Fitting a small helical binder to a PTS EIIA domain

How can a small protein grip a surface that mixes oily side chains with acids, bases and amides? Covering the oily groups is favorable, but polar groups stripped of water need new partners. That is the problem at this site on a PTS EIIA type-4 domain-containing protein from Enterococcaceae. Every structure and outcome here is computed, and none rests on a binding measurement.

The target sequence: MIGILILTHGELANGFLSALKLISGNERQIEGIGLFHETDIEEYKEAVTEKIKDMDQGEGILVFCDIFGASPYNVTAQNFKNLKDVVHYRAVTGVSLPMIIEAVYCRKNMALDVLAQHVQQMGKDGIKELFDTIKRSETNE

The starting binder, a 71-residue minibinder: SREERIKRFIKYISQDVKLLGEQIEFIIEEGEEEDSGMSEEEVAEAIEEVVEGSLRNMEREVEGFLERLQQ

A model of the two together, with the target as the first chain:
Amino acid sequence: MIGILILTHGELANGFLSALKLISGNERQIEGIGLFHETDIEEYKEAVTEKIKDMDQGEGILVFCDIFGASPYNVTAQNFKNLKDVVHYRAVTGVSLPMIIEAVYCRKNMALDVLAQHVQQMGKDGIKELFDTIKRSETNE
Amino acid sequence: SREERIKRFIKYISQDVKLLGEQIEFIIEEGEEEDSGMSEEEVAEAIEEVVEGSLRNMEREVEGFLERLQQ
């Protein structure tokens, strides 16, 4: 089973897990780690690396990060030099609840690389503005 | 205390800056790999993108911290 790791600032990862439990019930192989002002960054790097290794069952890990370019993302990227020959992983930023739900359901039938691309697209497609969606488009033949 | 909160935040934001520097080094190193498909321009664009994202987030965090100190 592909493992899912959610890396966010603060309690957000726990909030995602809470919402997922409400919608989809208890799911295995999905965890979260928060970054706080009190967090020692070297301990955080180690915690993320060890979590990725501990969760891997041979099908790899899909990592979600909240903010592109922020420390959770940068740690995940830099882990590549230590993990590239140990664990297959992919990382997607801008995590949303639809992305997590889609990952949980589709990881049963998708390989990691395909899953990462799929959930990235689902995150983009799930972003709508109310009045754009109820505005009529001009469609004339 | 107010002073303890300031020291903790300074340490926190300093860690973000250090990690951004390490990320820039990582991107350069990956662009230099033998099987890299990245041009020099693509490496520069990748660095610019992560720097912009990182700095935007740091600015928000600093502004939020300063606002909370006034409360």

Each round alters the template, meaning the best design so far, and is compared with it. Substituted residues always belong to the binder, and the partners they touch belong to the target.

Round 1 puts phenylalanine in place of Tyr12, threonine in place of Glu30, aspartate in place of Glu49 and leucine in place of Glu61. Tyr12 rests against the target's Leu35, Phe36 and His37, Glu30 against Phe80 and Glu49 against Phe68, while Glu61 grazes His9 and His37. What follows?

Prediction: affinity is lower, and the template stands. Phe12 and Asp49 keep the same partners, but Thr30 and Leu61 have none. Losing cover on the target's Phe80 may contribute.

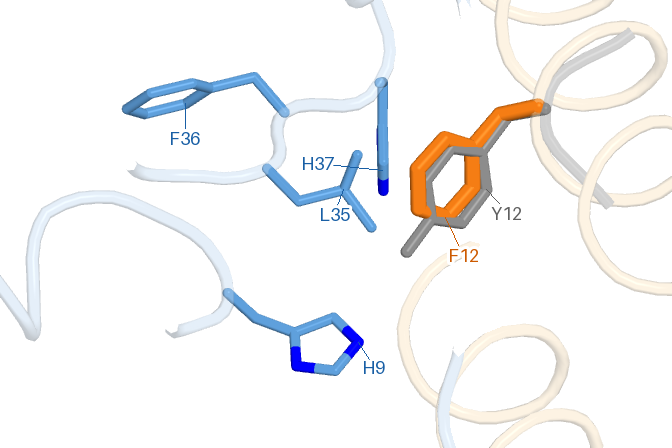
Phenylalanine in place of Tyr12 near the target's Leu35, Phe36 and His37, with the old side chain gray, the new one orange and target residues blue. These views use one predicted model apiece and draw its polar contacts as dashes; the text goes by what most predictions agree on, which may be fewer bonds.

Round 2 tries lysine in place of both Glu59 and Glu63, second-helix residues with no lasting target contact. Does reversing their charge matter?

Prediction: affinity is about the same, so the template stays. Neither lysine reaches the target, which probably explains the indifference.

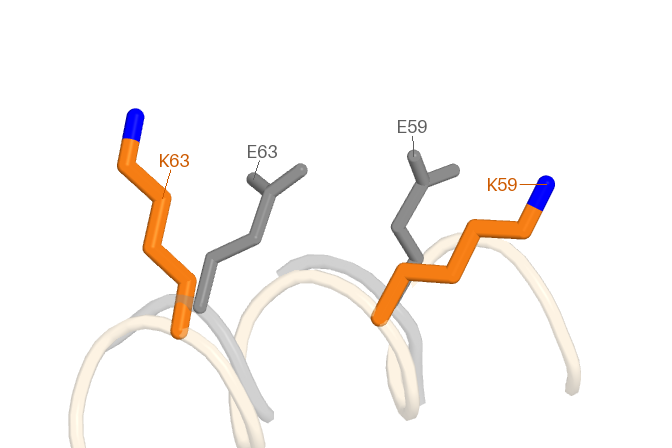
Lysine in place of Glu59 and Glu63, with no target residue near enough to draw.

Round 3 sets glycine in place of Gln15 and valine in place of Leu19. Gln15 hydrogen-bonds to the target's backbone at Thr39 and Ile41, and Leu19 nestles among Ile41, Ser71, Asn74 and Val75. What do smaller residues do here?

Prediction: affinity is higher, and this pair enters the template. Gly15 gives up the hydrogen bonds and only brushes Ile41, while Val19 keeps leucine's partners. Less bulk may let the first helix settle more comfortably, though neither substitution is tested alone.

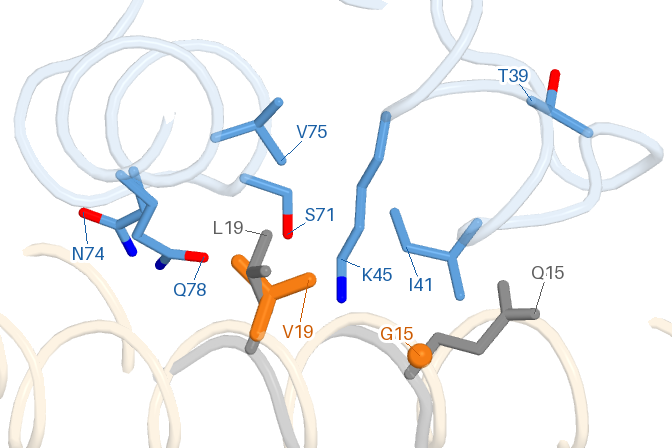
Valine in place of Leu19 and glycine in place of Gln15, beside the target's Thr39, Ile41, Asn74 and Val75.

Round 4 brings histidine in place of Arg8 and of Asp16, leucine in place of Phe9 and alanine in place of Glu29. Arg8 and Phe9 lie against the target's His37, Arg8 and Glu29 form salt bridges with Glu38 and Lys81 respectively, and Asp16 hydrogen-bonds to Ser71. How does this combination fare?

Prediction: affinity is much lower. His16 keeps the Ser71 bond and adds Leu35, but both salt bridges vanish and little cover remains on His37. Those losses plausibly outweigh the gain.

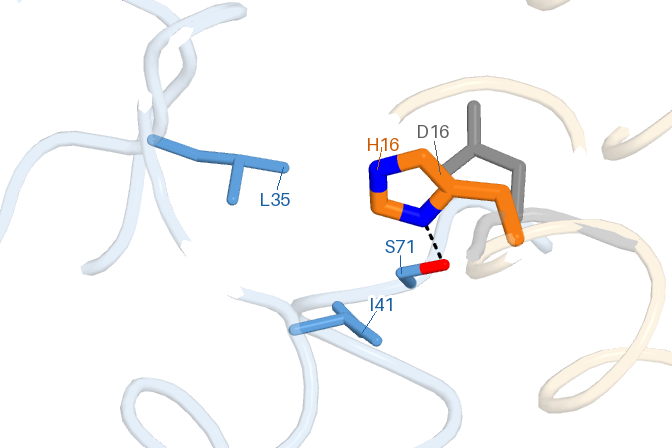
Histidine in place of Asp16, with the target's Leu35, Ile41 and Ser71.

Round 5 uses leucine in place of Phe26 and aspartate in place of Glu49. Phe26 spreads over the target's Ala77, Gln78, Phe80 and Lys81, and Glu49 touches Phe68. Which way does the design move?

Prediction: the template keeps its place, since affinity is lower. Asp49 still meets Phe68, but Leu26 reaches only Ala77 and Gln78. The binder's Glu30 also leaves Phe80, and its Arg8 loses the salt bridge. Leucine is probably too small to span this patch.

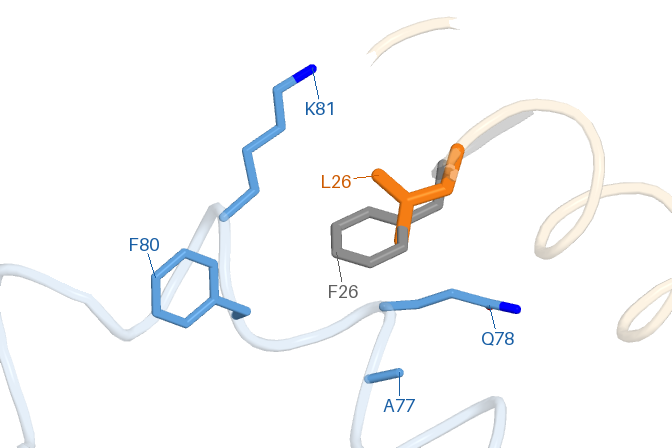
Leucine in place of Phe26, facing the target's Ala77, Gln78, Phe80 and Lys81.

Round 6 offers asparagine in place of Gln23 and tryptophan in place of Glu30. Gln23 touches the target's Asn74 and hydrogen-bonds to Gln78, while Glu30 lies on Phe80. What comes of a shorter amide and a large ring?

Prediction: affinity is higher, and both are carried forward. Asn23 hydrogen-bonds to Asn74, Trp30 lies on Phe80, and the binder's Glu22 takes up a hydrogen bond to Gln78. An indole should suit an aromatic neighbor better than a carboxylate does, but the credit cannot be divided.

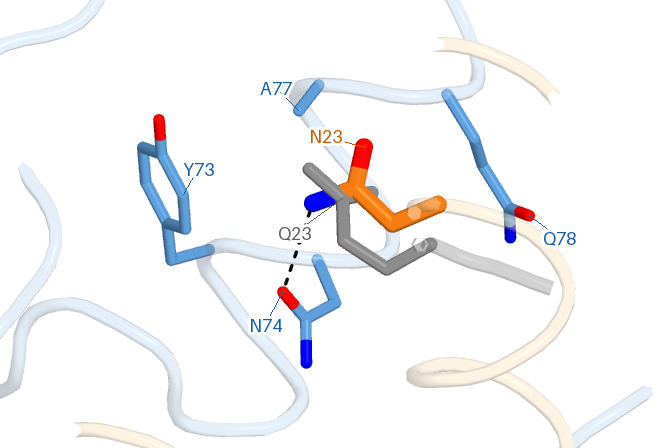
Asparagine in place of Gln23, near the target's Asn74 and Gln78.

Round 7 puts methionine in place of Ile13, which has no stable partner, and leucine in place of Asn23, which hydrogen-bonds to the target's Asn74. What does this nonpolar pair do?

Prediction: affinity is lower. Met13 stays off the target, while Leu23 trades the Asn74 bond for contact with Asn74, Ala77 and Gln78. Elsewhere the binder's second helix gains hydrogen bonds, as its Val19 loses Lys45 and Ser71 and its Val50 loses Tyr73. These mixed changes single out no cause.

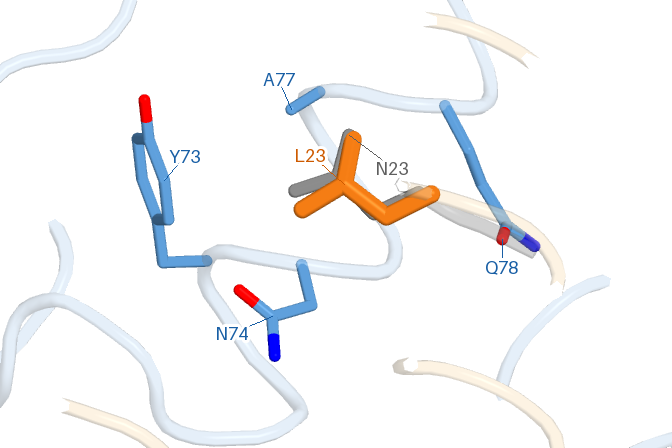
Leucine in place of Asn23, with the target's Asn74, Ala77 and Gln78.

Round 8 tries tyrosine in place of Arg8 and arginine in place of Tyr12. Arg8 contacts the target's His37 and Glu38, and Tyr12 covers Leu35, Phe36 and His37. Can ring and charge trade places?

Prediction: affinity is far lower. Tyr8 scarcely reaches its partners. Arg12 touches Leu35, His37 and Ile41 and hydrogen-bonds to the Phe36 backbone. The swap likely puts a charge on a largely nonpolar patch while removing one from beside the acidic Glu38.

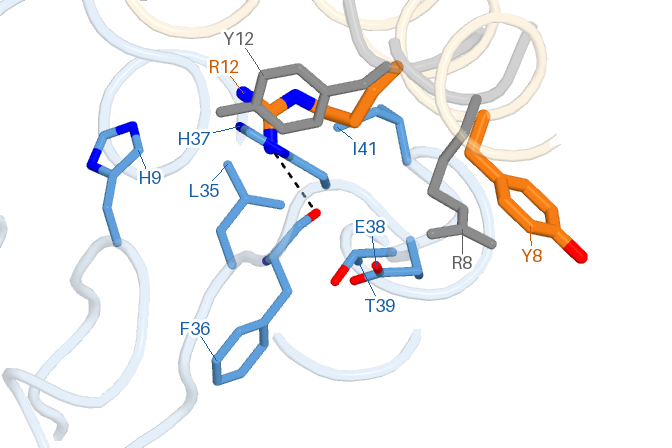
Arginine in place of Tyr12 and tyrosine in place of Arg8, along the target's Leu35, Phe36, His37 and Glu38.

Round 9 has arginine in place of Lys18, whose salt bridge is with the target's Glu42, and proline in place of Asn23, the partner of Asn74. How does the first helix respond?

Prediction: affinity is much lower, and the binder cannot be placed reliably. Proline is the likelier cause, since it lacks the backbone amide hydrogen a helix needs, whereas arginine preserves the charge.

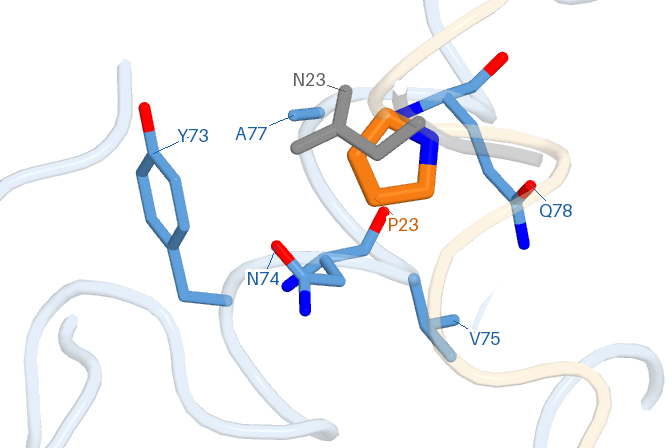
Proline in place of Asn23, laid onto the template's pose near the target's Asn74, Ala77 and Gln78.

Round 10 introduces lysine in place of Arg8, leucine in place of both Val19 and Glu33, and asparagine in place of Gly53. Arg8 meets the target's His37 and Glu38, and Val19 sits among Ile41, Lys45, Ser71, Asn74 and Val75. Gly53 skims Phe68 and Gly69, and the loop residue Glu33 has no partner. What is the net effect?

Prediction: affinity is lower by a wide margin. Asn53 touches Phe68 and Leu33 remains unpartnered, but Lys8 loses His37 and Leu19 loses Asn74. The binder's Glu22 bond and Phe26 contact with Gln78 also go, suggesting that extra bulk may displace the helix.

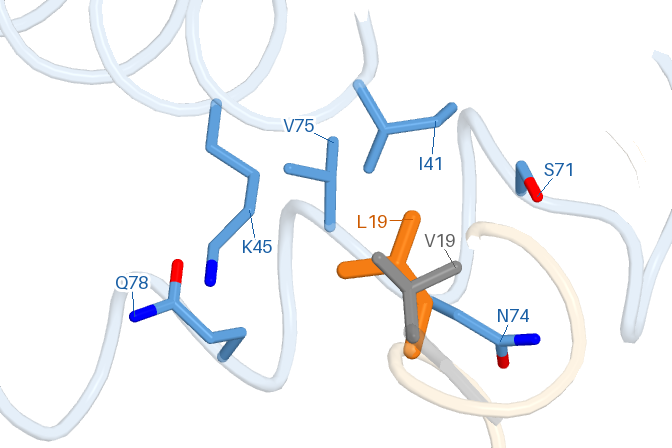
Leucine in place of Val19, among the target's Ile41, Lys45, Ser71, Asn74 and Val75.

Round 11 sets tryptophan in place of Lys18, alanine in place of Glu22, aspartate in place of Asn23 and tyrosine in place of Asn57. Lys18 pairs with the target's Glu42, Glu22 with Lys45 and Gln78, and Asn23 with Asn74, while Asn57 touches Ala70. Glu22 also lies near the like-charged Glu42. Where does the balance fall?

Prediction: affinity is far lower, with no trustworthy pose to inspect. Removing the charges that pair with Glu42 and Lys45 is a plausible reason.

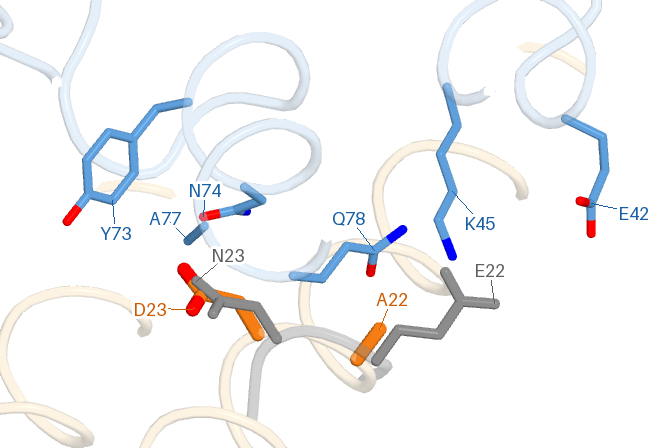
Aspartate in place of Asn23 and alanine in place of Glu22, near the target's Glu42, Lys45, Asn74 and Gln78.

Round 12 combines leucine in place of Phe26 with serine in place of Asn57. Phe26 covers the target's Ala77, Gln78, Phe80 and Lys81, and Asn57 rests on Ala70. What happens in this template?

Prediction: again affinity is lower, this time greatly. Leu26 only skims Ala77 and Gln78, and Ser57 only skims Ile67 and Ala70. Both helices appear to loosen their hold.

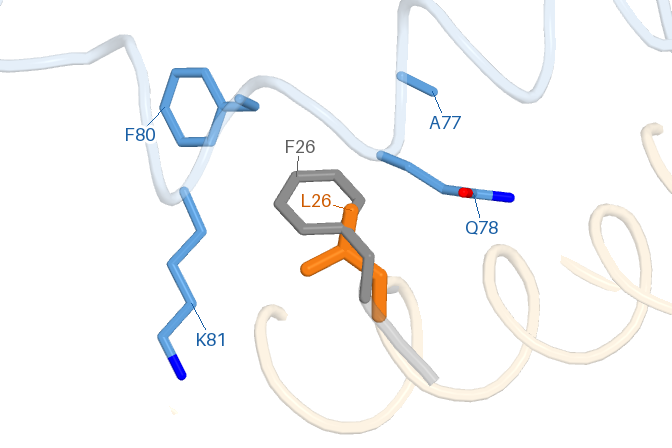
Leucine in place of Phe26, opposite the target's Ala77, Gln78, Phe80 and Lys81.

Round 13 takes tyrosine in place of Phe26, on that same patch, and aspartate in place of Glu29, which now just grazes the target's Lys81. Do such close relatives make a difference?

Prediction: affinity is lower. Tyr26 keeps phenylalanine's partners, while Asp29 falls short of Lys81. The added hydroxyl or the shorter acid could be responsible, but the contacts do not settle it.

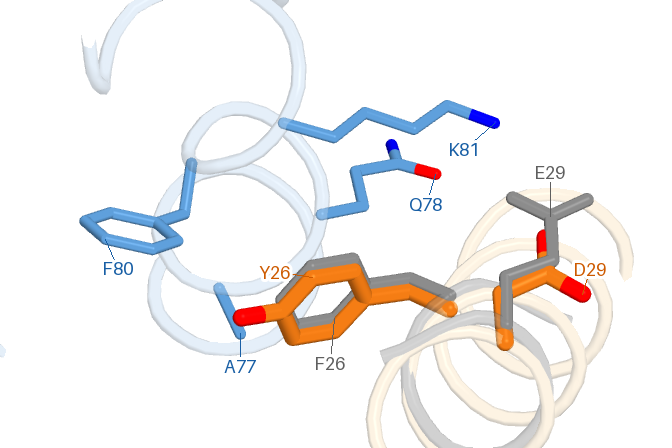
Tyrosine in place of Phe26 and aspartate in place of Glu29, by the target's Phe80 and Lys81.

Round 14 puts asparagine in place of both Glu22 and Glu49, leucine in place of Phe26 and aspartate in place of Asn57. Glu22 engages the target's Lys45 and Gln78, Glu49 touches Phe68, Phe26 covers the Phe80 patch and Asn57 meets Ala70. What results?

Prediction: affinity is much lower, and no dependable pose emerges. Giving up a salt bridge and an aromatic ring together probably costs too much.

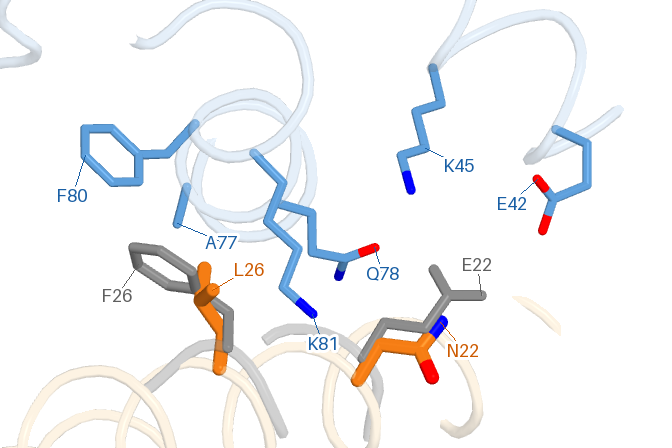
Leucine in place of Phe26 and asparagine in place of Glu22, near the target's Lys45, Gln78 and Phe80.

Round 15 tests threonine in place of Asp16, which hydrogen-bonds to the target's Ser71, and serine in place of Glu61, which brushes His9 and His37. How do hydroxyls compare with acids?

Prediction: the variant's affinity is lower. Thr16 keeps the Ser71 bond, but Ser61 has no partner and the binder's Asn57 leaves Ala70. The cost may therefore lie along the second helix.

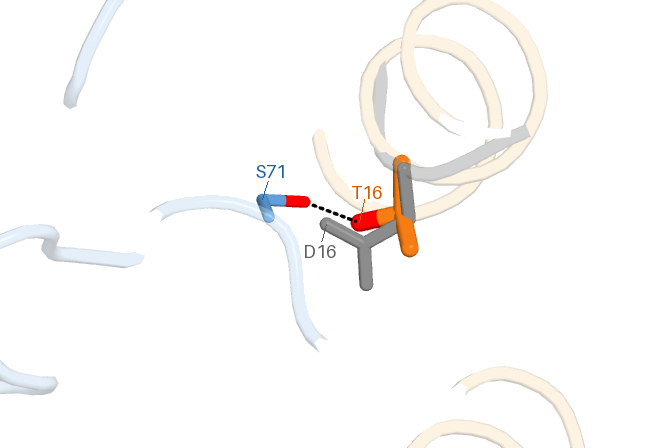
Threonine in place of Asp16, next to the target's Ser71.

Round 16 brings valine in place of Arg8, asparagine in place of both Phe9 and Glu49, and arginine in place of Ser54. Arg8 touches the target's His37 and Glu38, Phe9 touches His37, Glu49 touches Phe68, and Ser54 hydrogen-bonds to the Gly69 backbone. What should we expect?

Prediction: affinity is far lower, and the binder's position is uncertain. Cover on His37 is presumably lost, and arginine may not fit where serine approaches the target's backbone.

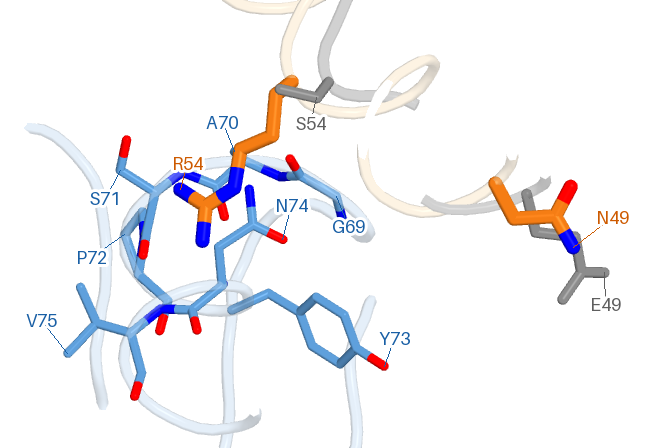
Arginine in place of Ser54 and asparagine in place of Glu49, laid onto the template's pose near the target's Gly69, Tyr73 and Asn74.

Round 17 joins threonine in place of both Asp16 and Val51, leucine in place of Asn23 and alanine in place of Gly53. Asp16 and Asn23 hydrogen-bond to the target's Ser71 and Asn74 respectively, Val51 has no partner, and Gly53 skims Phe68 and Gly69. How do familiar substitutions behave in new company?

Prediction: affinity is higher, and all of them join the template. Thr16 only brushes Ile41 and Ser71, and Thr51 stays clear. Leu23 lies against Asn74, Ala77 and Gln78, the binder's Ala53 and Val50 close on Phe68, and its Ser54 bonds to Asn74. Better nonpolar packing may repay the lost hydrogen bonds. Thr16 and Leu23 each appear earlier in less favored designs, so their company evidently matters.

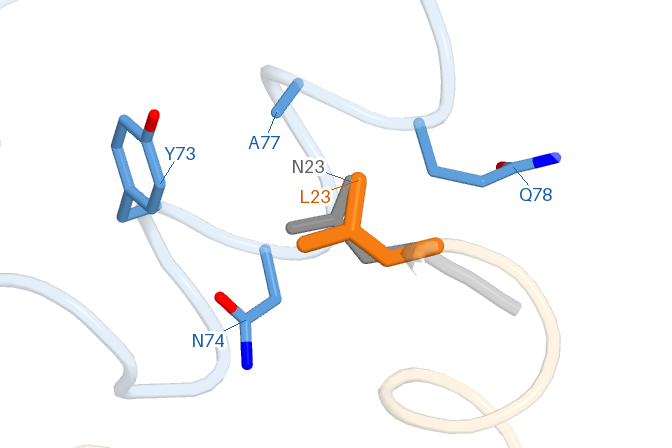
Leucine in place of Asn23, against the target's Asn74, Ala77 and Gln78.

That design is the best overall, with a confidently modelled interface and predicted affinity far higher than at the start. It carries Gly15, Thr16, Val19, Leu23, Trp30, Thr51 and Ala53.

Its sequence: SREERIKRFIKYISGTVKVLGELIEFIIEWGEEEDSGMSEEEVAEAIEEVTEASLRNMEREVEGFLERLQQ

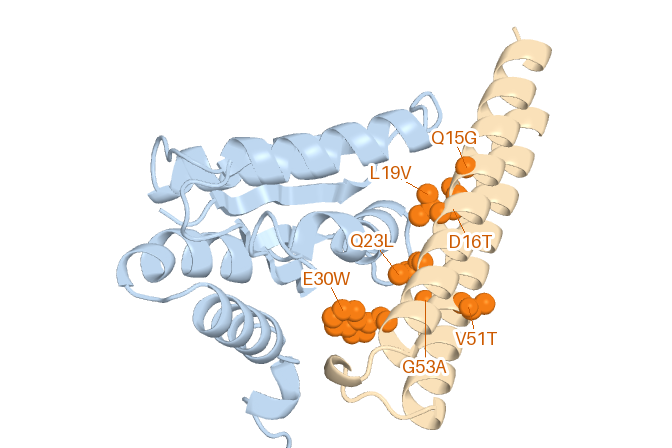
The final complex, with the target pale blue, the binder pale orange and the side chains that differ from the start as orange spheres.

What, then, does this target want? On the binder's first helix, the predictions favor aromatic rings at both ends: Phe9 and Tyr12 over the target's Leu35 to His37, and Phe26 and Trp30 over its Phe80. Between them they favor little bulk at binder positions 15 and 19, with leucine at 23 in suitable company. They also favor keeping the binder's Arg8 beside the target's Glu38, and its Lys11, Lys18, Glu22 and Glu29 paired with the target's Asp40, Glu42, Lys45 and Lys81 respectively.

On the second helix, the favored design surrounds the target's Phe68 with Glu49, Val50 and Ala53, uses the small polar Ser54 and Asn57 to bond to the target's loop backbone, and keeps Glu61 for the target's His37.

The predictions disfavor designs that shrink Phe26, swap Arg8 with Tyr12, remove salt bridges or put proline in the first helix. Because every substitution is tested in a group, these are preferences among combinations, and any single position remains open to doubt.